Mutating an antibody Fv against archaeal Rpo5

The target is Rpo5, an archaeal DNA-directed RNA polymerase subunit, or possibly one domain of it: MPEEIDITKHEFVPRHIKLTEEQTEEVLKKFNISKKQLPRVLKEDPALSKLDVKKGDVVKITRKSPTTGESEFYRVVI

The starting binder is this antibody Fv: VH: EVQLVQSGAEVKKPGSSVKVSCKASGYTFKNPLIHWVRQAPGQGLEWIGEINLNNGNTKYNQKFKDRATLTVDKSTSTAYMELSSLRSEDTAVYYCARIMVDELGQLKIVWGQGTLVTVSS VL: DIQMTQSPSSVSASVGDRVTITCKASQSIEDFLAWYQQKPGKSPKLLIYKADDLQSGVPSRFSDSGSGTDFTLTISSLQPEDFATYFCQQLFDLPLTFGGGTKVEIK

In silico complex, binder last:
Amino acid sequence: MPEEIDITKHEFVPRHIKLTEEQTEEVLKKFNISKKQLPRVLKEDPALSKLDVKKGDVVKITRKSPTTGESEFYRVVI
Amino acid sequence: EVQLVQSGAEVKKPGSSVKVSCKASGYTFKNPLIHWVRQAPGQGLEWIGEINLNNGNTKYNQKFKDRATLTVDKSTSTAYMELSSLRSEDTAVYYCARIMVDELGQLKIVWGQGTLVTVSS
Amino acid sequence: DIQMTQSPSSVSASVGDRVTITCKASQSIEDFLAWYQQKPGKSPKLLIYKADDLQSGVPSRFSDSGSGTDFTLTISSLQPEDFATYFCQQLFDLPLTFGGGTKVEIK
């Protein structure tokens, strides 16, 4: 496995936050979509290891990128 | 809808400077980065640098660091690229581009129409 | 800097042909690669970002594959409007770097 990216160099380390059900409903309503239309992430993904996630939870990902800027996007746990 | 409109073509002599403008319309604050890229005739694309329209922060390709200056006029949402000490190899089409990732993780790119800069004696 | 090595530099092809273009990164860029089409006098047009993301209005005959360092763009059945120059771009780190381009010409 390649080593983790040095976060002090590139700010590439995304933050993952587990959404509440209310927050999830707000996101789905905002974009007029269902959970099935969200991109997926495995429950076993190492980035989720500190979150108490289960199948169907939605996570918010905040990523700072030197190329595309700061973004917030969503995935559903499977 | 975001559009990027660039200033017109320029003909310059060696040793002079050029300043190309890139006006952003249909403005969005989600991703304020404007990138500058050039393409010499028959050549590939080369990144010059990026500027943040909101705060003016810049990052440069080391190749251009001593000659390129990126600035912004926030009141008009216009980015500028100035290249000094021009040489014949600086003849190229210069593009501005907005590159971002949307809330579903999809890449969105908008390019300006390009500005031809010709450097000749 | 991450070098992007693209091949071939040109290809002569006929309508209906399958065309394959490759890009190799000098280090892993994961899946942060975009493919562009550029016609003379025009700005580049984004075709594909990541293997499963086609841009609006891009025909299904365009597909890509790869991750890490080796990437491929495929045009499954070349059409008259596909004669253009194609290139890749990595979006993993600065400076942004591009493949040298592949000119697809009519045979």

Binder residues carry H: or L: for the heavy or light chain, and target residues have no prefix. Numbering is sequential along each chain rather than following an antibody scheme. The structures are computed, so read every effect on binding as a prediction, not a measurement.

The site centers on the target's P66–G69 loop and the following strand, E70–R75, with F31, P39 and R63 nearby. At the start, T67 lies against H:H35, L:L94 and L:L96, and its backbone hydrogen-bonds to H:H35. In the third heavy-chain binding loop, CDR-H3, H:V101 rests on T68 and S71, while H:E103 meets F31 and forms a salt bridge with K30. Each variant is built on the best design so far, called the baseline.

L:L91S replaces a CDR-L3 leucine whose backbone hydrogen-bonds to T67. Against the baseline, its predicted binding is worse, and the leucine stays. The model cannot place this variant reliably, so contacts offer no explanation.

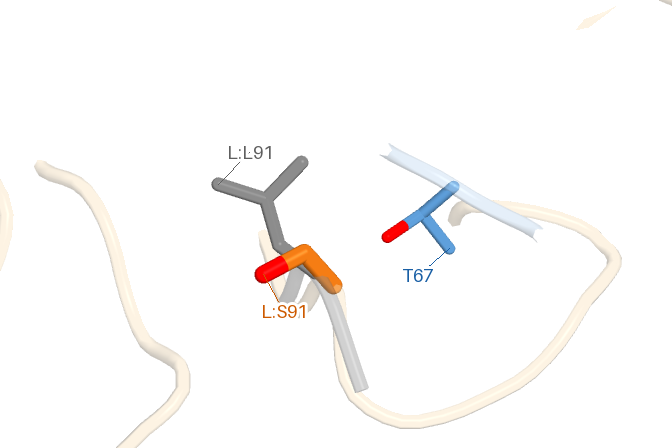
L:L91S is overlaid on the baseline pose beside T67, with the old side chain gray, the new one orange and the target blue. In every panel, a dashed line is a polar contact in that particular model; only those that persist from model to model count as bonds in the text.

H:D102G, L:L91T and L:D93S change that same leucine and two aspartates: H:D102 grazes E72 and F73, and L:D93 grazes F12, P66 and T67. It would seem that the set leaves predicted affinity lower, and it is dropped. Again the pose is uncertain, and no single mutation can be blamed.

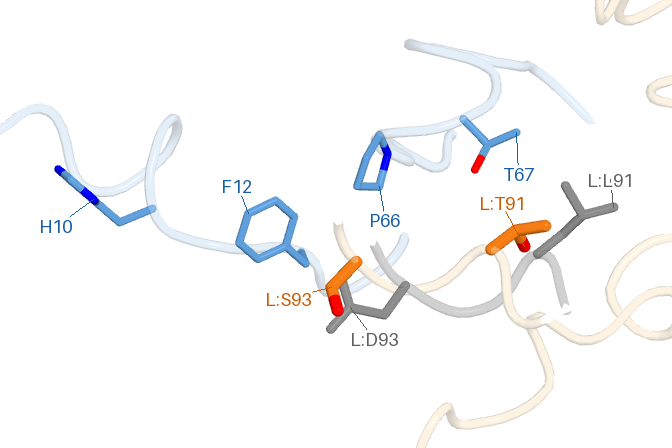
L:L91T and L:D93S are shown with target residues H10, F12, P66 and T67.

H:I99L and H:M100Y now accompany L:L91S. Both old CDR-H3 residues brush T68, and H:I99 also brushes T67. According to the structural model, the trio increases binding, and it becomes the baseline. H:L99 and H:Y100 keep those light contacts, while L:S91 only skims T67. Elsewhere H:L104 settles against P39, and H:E103 loses its salt bridge. Since L:L91S alone fares worse, the heavy-chain pair probably supplies the gain or changes how the serine fits.

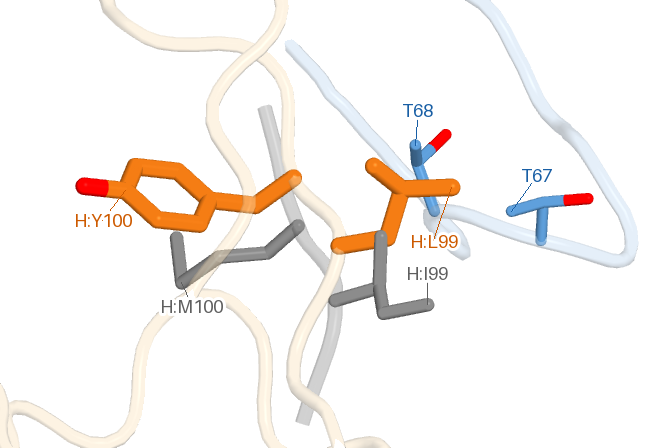
H:I99L and H:M100Y are shown with T67 and T68.

H:N54K, L:F32H and L:F92I alter positions in CDR-H2, CDR-L1 and CDR-L3 that make no lasting contact in this baseline. The variant's modeled binding is judged better, and all three carry forward. L:H32 now grazes R63, L:I92 grazes P66 and T67, and H:K54 remains unengaged. The unchanged H:L33 gains packing against T68, which suggests better seating of the target loop, though the credit cannot be divided.

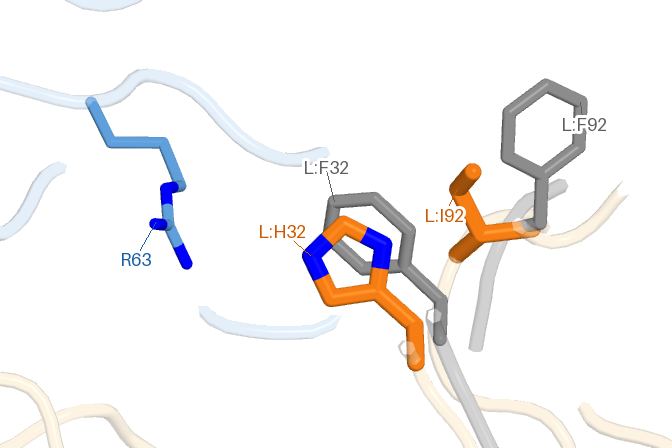
L:F92I and L:F32H appear with R63, with the old binder overlaid on the new pose.

H:L33E, H:G105P and L:D52N replace a CDR-H1 leucine lying on T68 and G69, a CDR-H3 glycine brushing F73, and a CDR-L2 aspartate salt-bridged to R63. Together they appear to leave predicted affinity far lower, and none is kept. No dependable pose emerges. Burying a charge at H:33 could be costly, but this variant does not isolate that effect.

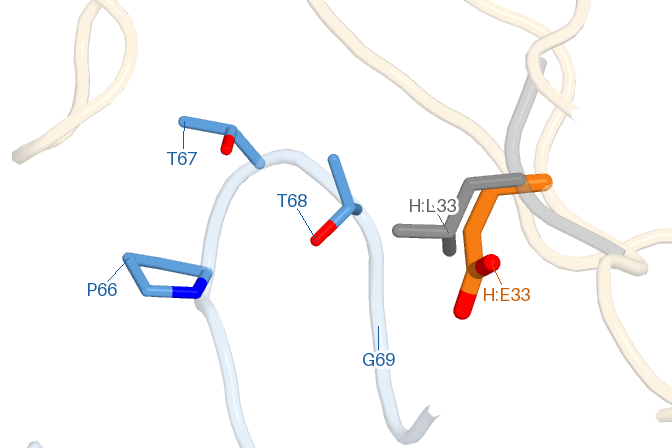
H:L33E is overlaid on the baseline pose beside P66, T67, T68 and G69.

H:Y100M restores the original methionine where tyrosine lightly touches T68. In the structural model, it decreases binding, so tyrosine stays. Methionine touches T68 just as lightly, but neighboring H:L99 loses its packing against T67 and T68. The aromatic ring may therefore work indirectly, by holding CDR-H3 in shape.

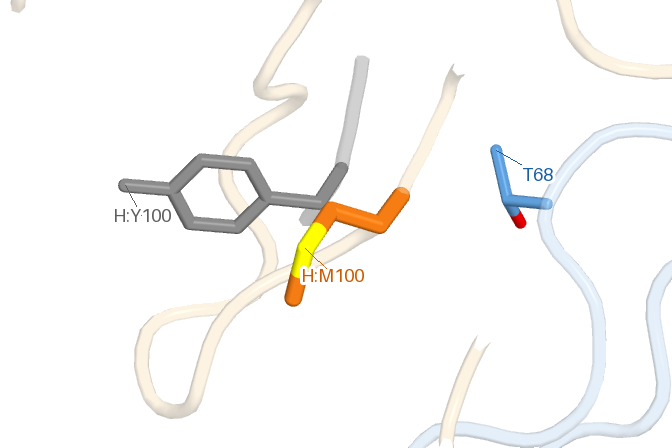
H:Y100M is shown with T68.

L:D52N, now alone, neutralizes the aspartate paired with R63. Compared with the baseline, its computed binding is about equivalent, and it is not adopted. Asparagine makes no persistent contact, so the salt bridge seems to be worth little, as is common for charge pairs exposed to water.

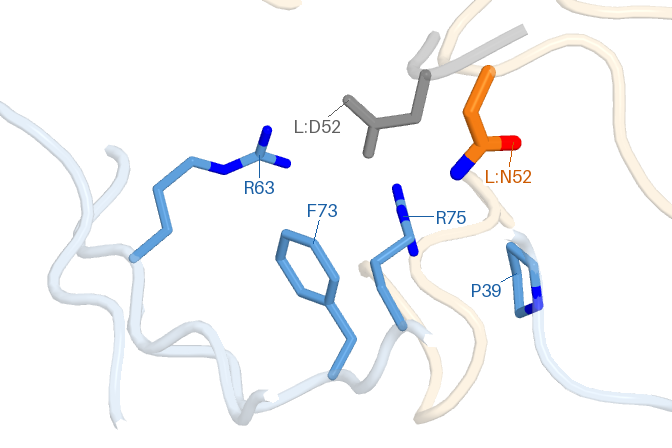
L:D52N is shown with P39, R63, F73 and R75.

H:L33K, H:L99F and H:D102R change the two leucines that between them cover T67, T68 and G69, plus the aspartate skimming E72 and F73. It would seem that predicted affinity ends up far lower, and the baseline stands. The pose is unreliable, but a charge and a bulkier ring could plausibly disrupt the close fit around the target loop.

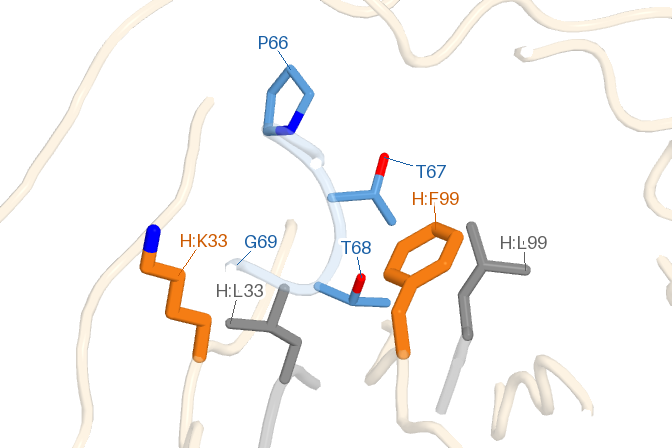
H:L33K and H:L99F are shown with P66, T67, T68 and G69.

H:E50V replaces a CDR-H2 glutamate at the fringe of P66 and T67. According to the model, it increases binding, and it joins the baseline. Valine has no stable contact with the target, so new packing does not explain the gain. Perhaps it spares the cost of stripping water from a carboxylate that has no positive partner on the loop.

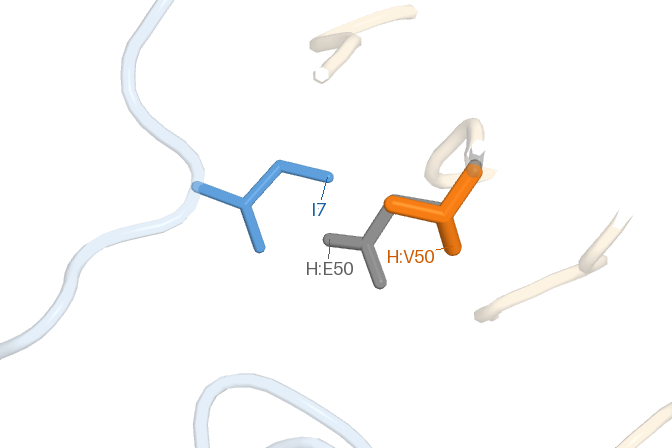
H:E50V appears with I7, with the old binder overlaid on the new pose.

H:N57M, H:D102H and H:E103I come together. H:N57 in CDR-H2 brushes I7, and H:D102 brushes E72 and F73. H:E103 by now rests on F31 and Y74 and shares a backbone-to-backbone hydrogen bond with Y74. The variant's predicted binding is judged worse, and it is set aside. H:H102 and H:I103 preserve their predecessors' contacts, but H:M57 loses I7, and the backbone of H:L104 loses a hydrogen bond to R75. A poorer fit along the strand may be responsible.

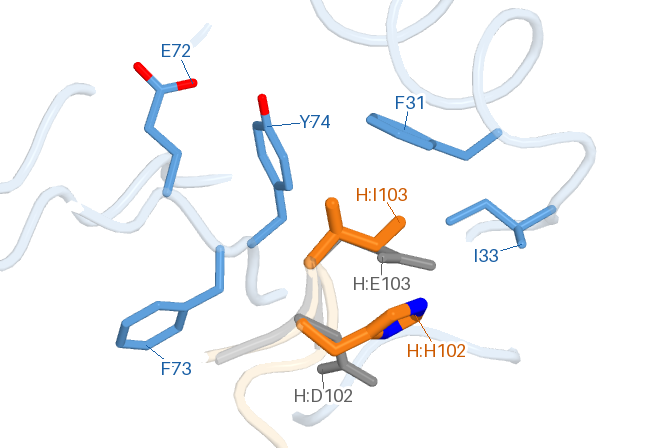
H:E103I and H:D102H are shown with F31, I33, E72, F73 and Y74.

H:V101Q, L:S91N and L:I92G alter a valine nestled against T68, S71 and F73, a serine whose backbone now bonds to T67, and an isoleucine grazing P66 and T67. Computed affinity seems to come out lower, and the baseline is retained. Both light-chain positions keep their contacts, and L:L54 gains packing on P39, but H:Q101 trades the valine's packing for a hydrogen bond to S71. That bond may not repay the lost nonpolar contact, although the added glycine could also loosen CDR-L3.

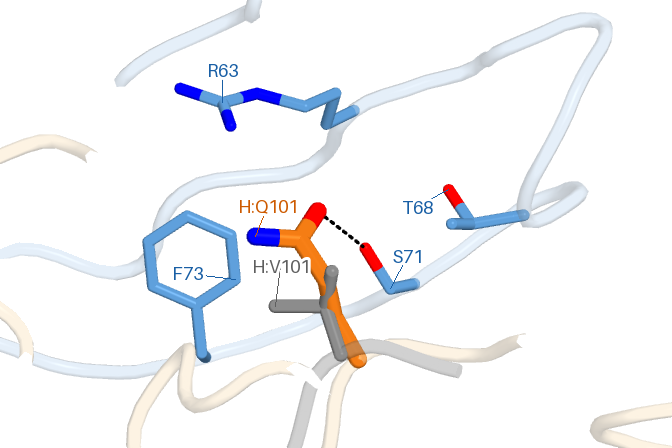
H:V101Q is shown with R63, T68, S71 and F73.

L:D52E lengthens an aspartate that, in the current baseline, no longer holds R63. The structural model has binding essentially unaffected, and aspartate stays. Glutamate finds no regular partner either, which fits the earlier indifference to asparagine.

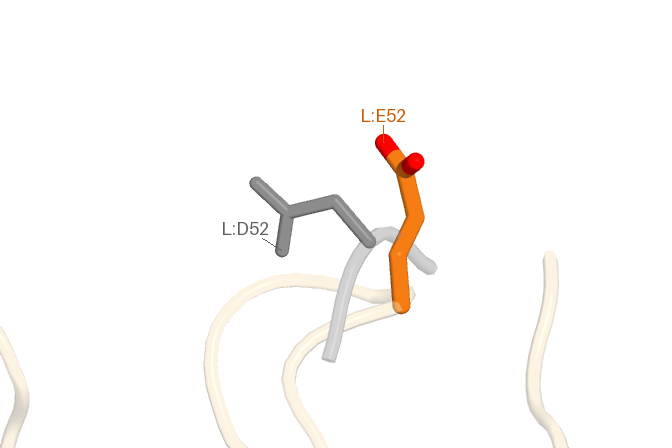
L:D52E is shown with no target residue near enough to draw.

H:Y100T, H:E103K and L:H32L replace the tyrosine skimming T68, the glutamate on F31 and Y74, and the histidine skimming R63. Set against the baseline, modeled binding is worse, and the mutations are discarded. The light contacts survive, and H:K103 keeps F31 and the backbone bond, but it stops packing against Y74. H:L33 also loses its packing on T68. Losing the tyrosine may contribute, as it does in H:Y100M.

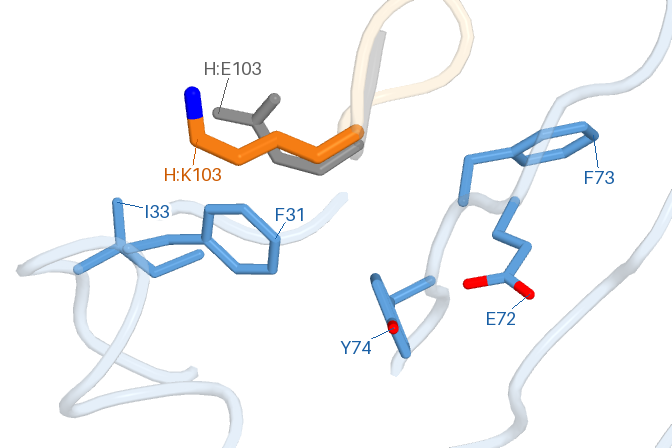
H:E103K is shown with F31, I33, E72, F73 and Y74.

H:N57E puts a charge where asparagine just reaches I7. It would seem to leave predicted affinity about where it was, so asparagine remains. Glutamate makes no consistent contact, suggesting that this marginal touch matters little.

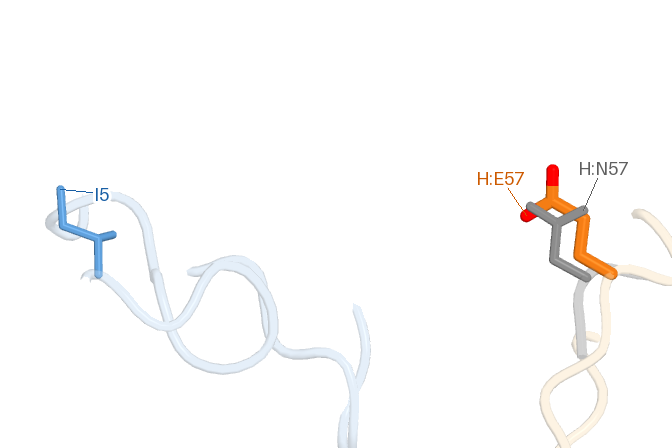
H:N57E is shown with I5.

H:G105P, by itself, replaces the glycine lying lightly against F73 and R75. According to the structural model, it greatly decreases binding, and glycine is kept. Proline does press against F73, but H:V101 loses that ring, H:E103 loses its backbone bond to Y74, and H:L104 comes off P39. Proline's constrained backbone and added bulk probably prevent CDR-H3 from following the strand.

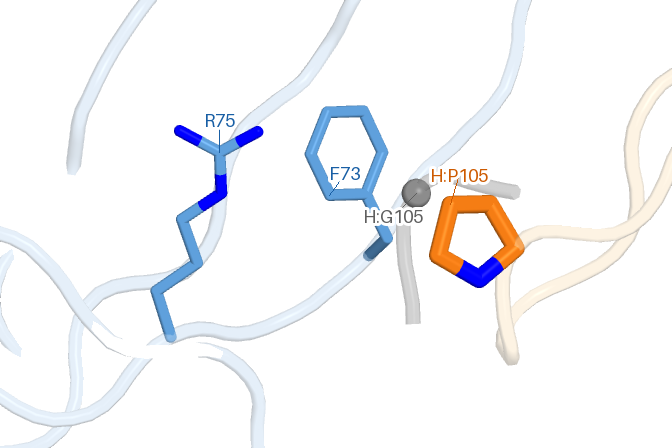
H:G105P is shown with F73 and R75.

H:L99G, L:S91V and L:L94I all border T67: H:L99 lies against it and T68, L:S91 bonds to it through the backbone, and L:L94 covers it and P66. The variant's predicted binding is judged far worse, and it is not kept. H:G99 and L:V91 only graze the loop, and L:I94 disengages. The binder shifts, with H:H35 bonding to the P66 backbone and L:Y49 engaging T67, while H:V101 loses T68 and H:E103 loses Y74. Reshaping several walls of the pocket at once likely unseats the loop.

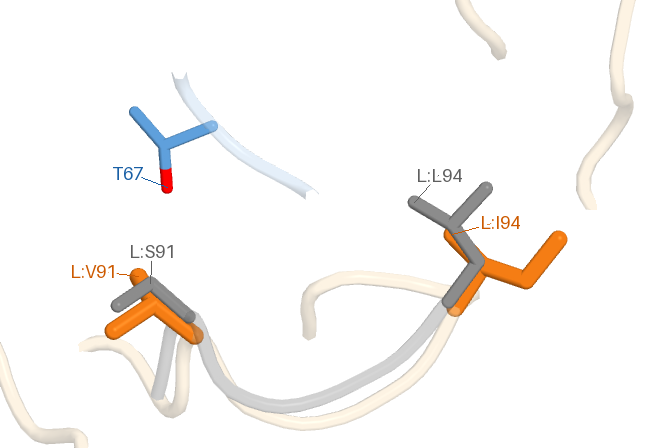
L:L94I and L:S91V appear with T67, with the old binder overlaid on the new pose.

The best design overall carries H:E50V, H:N54K, H:I99L, H:M100Y, L:F32H, L:L91S and L:F92I. It is predicted to bind far better than the start, with moderate confidence in the modeled interface.

Its sequence is: VH: EVQLVQSGAEVKKPGSSVKVSCKASGYTFKNPLIHWVRQAPGQGLEWIGVINLKNGNTKYNQKFKDRATLTVDKSTSTAYMELSSLRSEDTAVYYCARLYVDELGQLKIVWGQGTLVTVSS VL: DIQMTQSPSSVSASVGDRVTITCKASQSIEDHLAWYQQKPGKSPKLLIYKADDLQSGVPSRFSDSGSGTDFTLTISSLQPEDFATYFCQQSIDLPLTFGGGTKVEIK

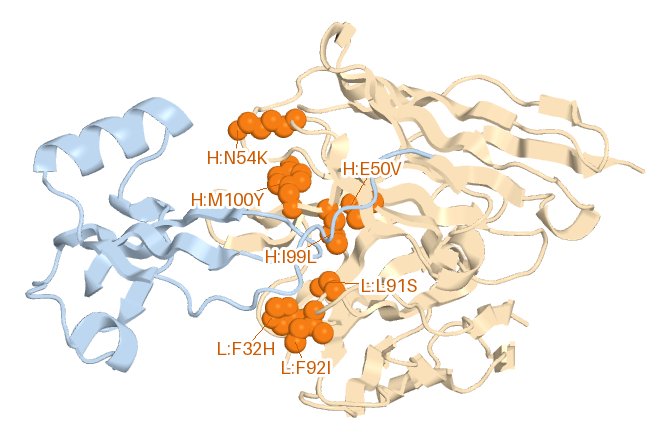
The final complex shows the target in pale blue and the binder in pale orange, with mutated side chains as orange spheres.

The predictions favor a close, largely nonpolar pocket around P66–G69. Leucines at H:33, H:99, L:94 and L:96 line it, while H:H35 and the backbone of L:S91 hydrogen-bond to T67. Two supporting choices hold up as single mutations despite little direct contact: tyrosine over methionine at H:100, and valine over glutamate at H:50. Variants that add charge at H:33 or sharply resize H:99 fare badly, though always in company with other mutations.

The predictions also favor a CDR-H3 that follows the neighboring strand. That means compact, nonpolar H:V101 against T68, S71 and F73; H:E103 against F31 and Y74 with its backbone bond intact; and H:L104 on P39, its backbone bonded to R75. Keep glycine at H:105 and avoid proline there. The substitutions tried alone at L:52 and H:57 make little difference, so predicted binding appears to depend more on loop packing and backbone fit than on those peripheral charges.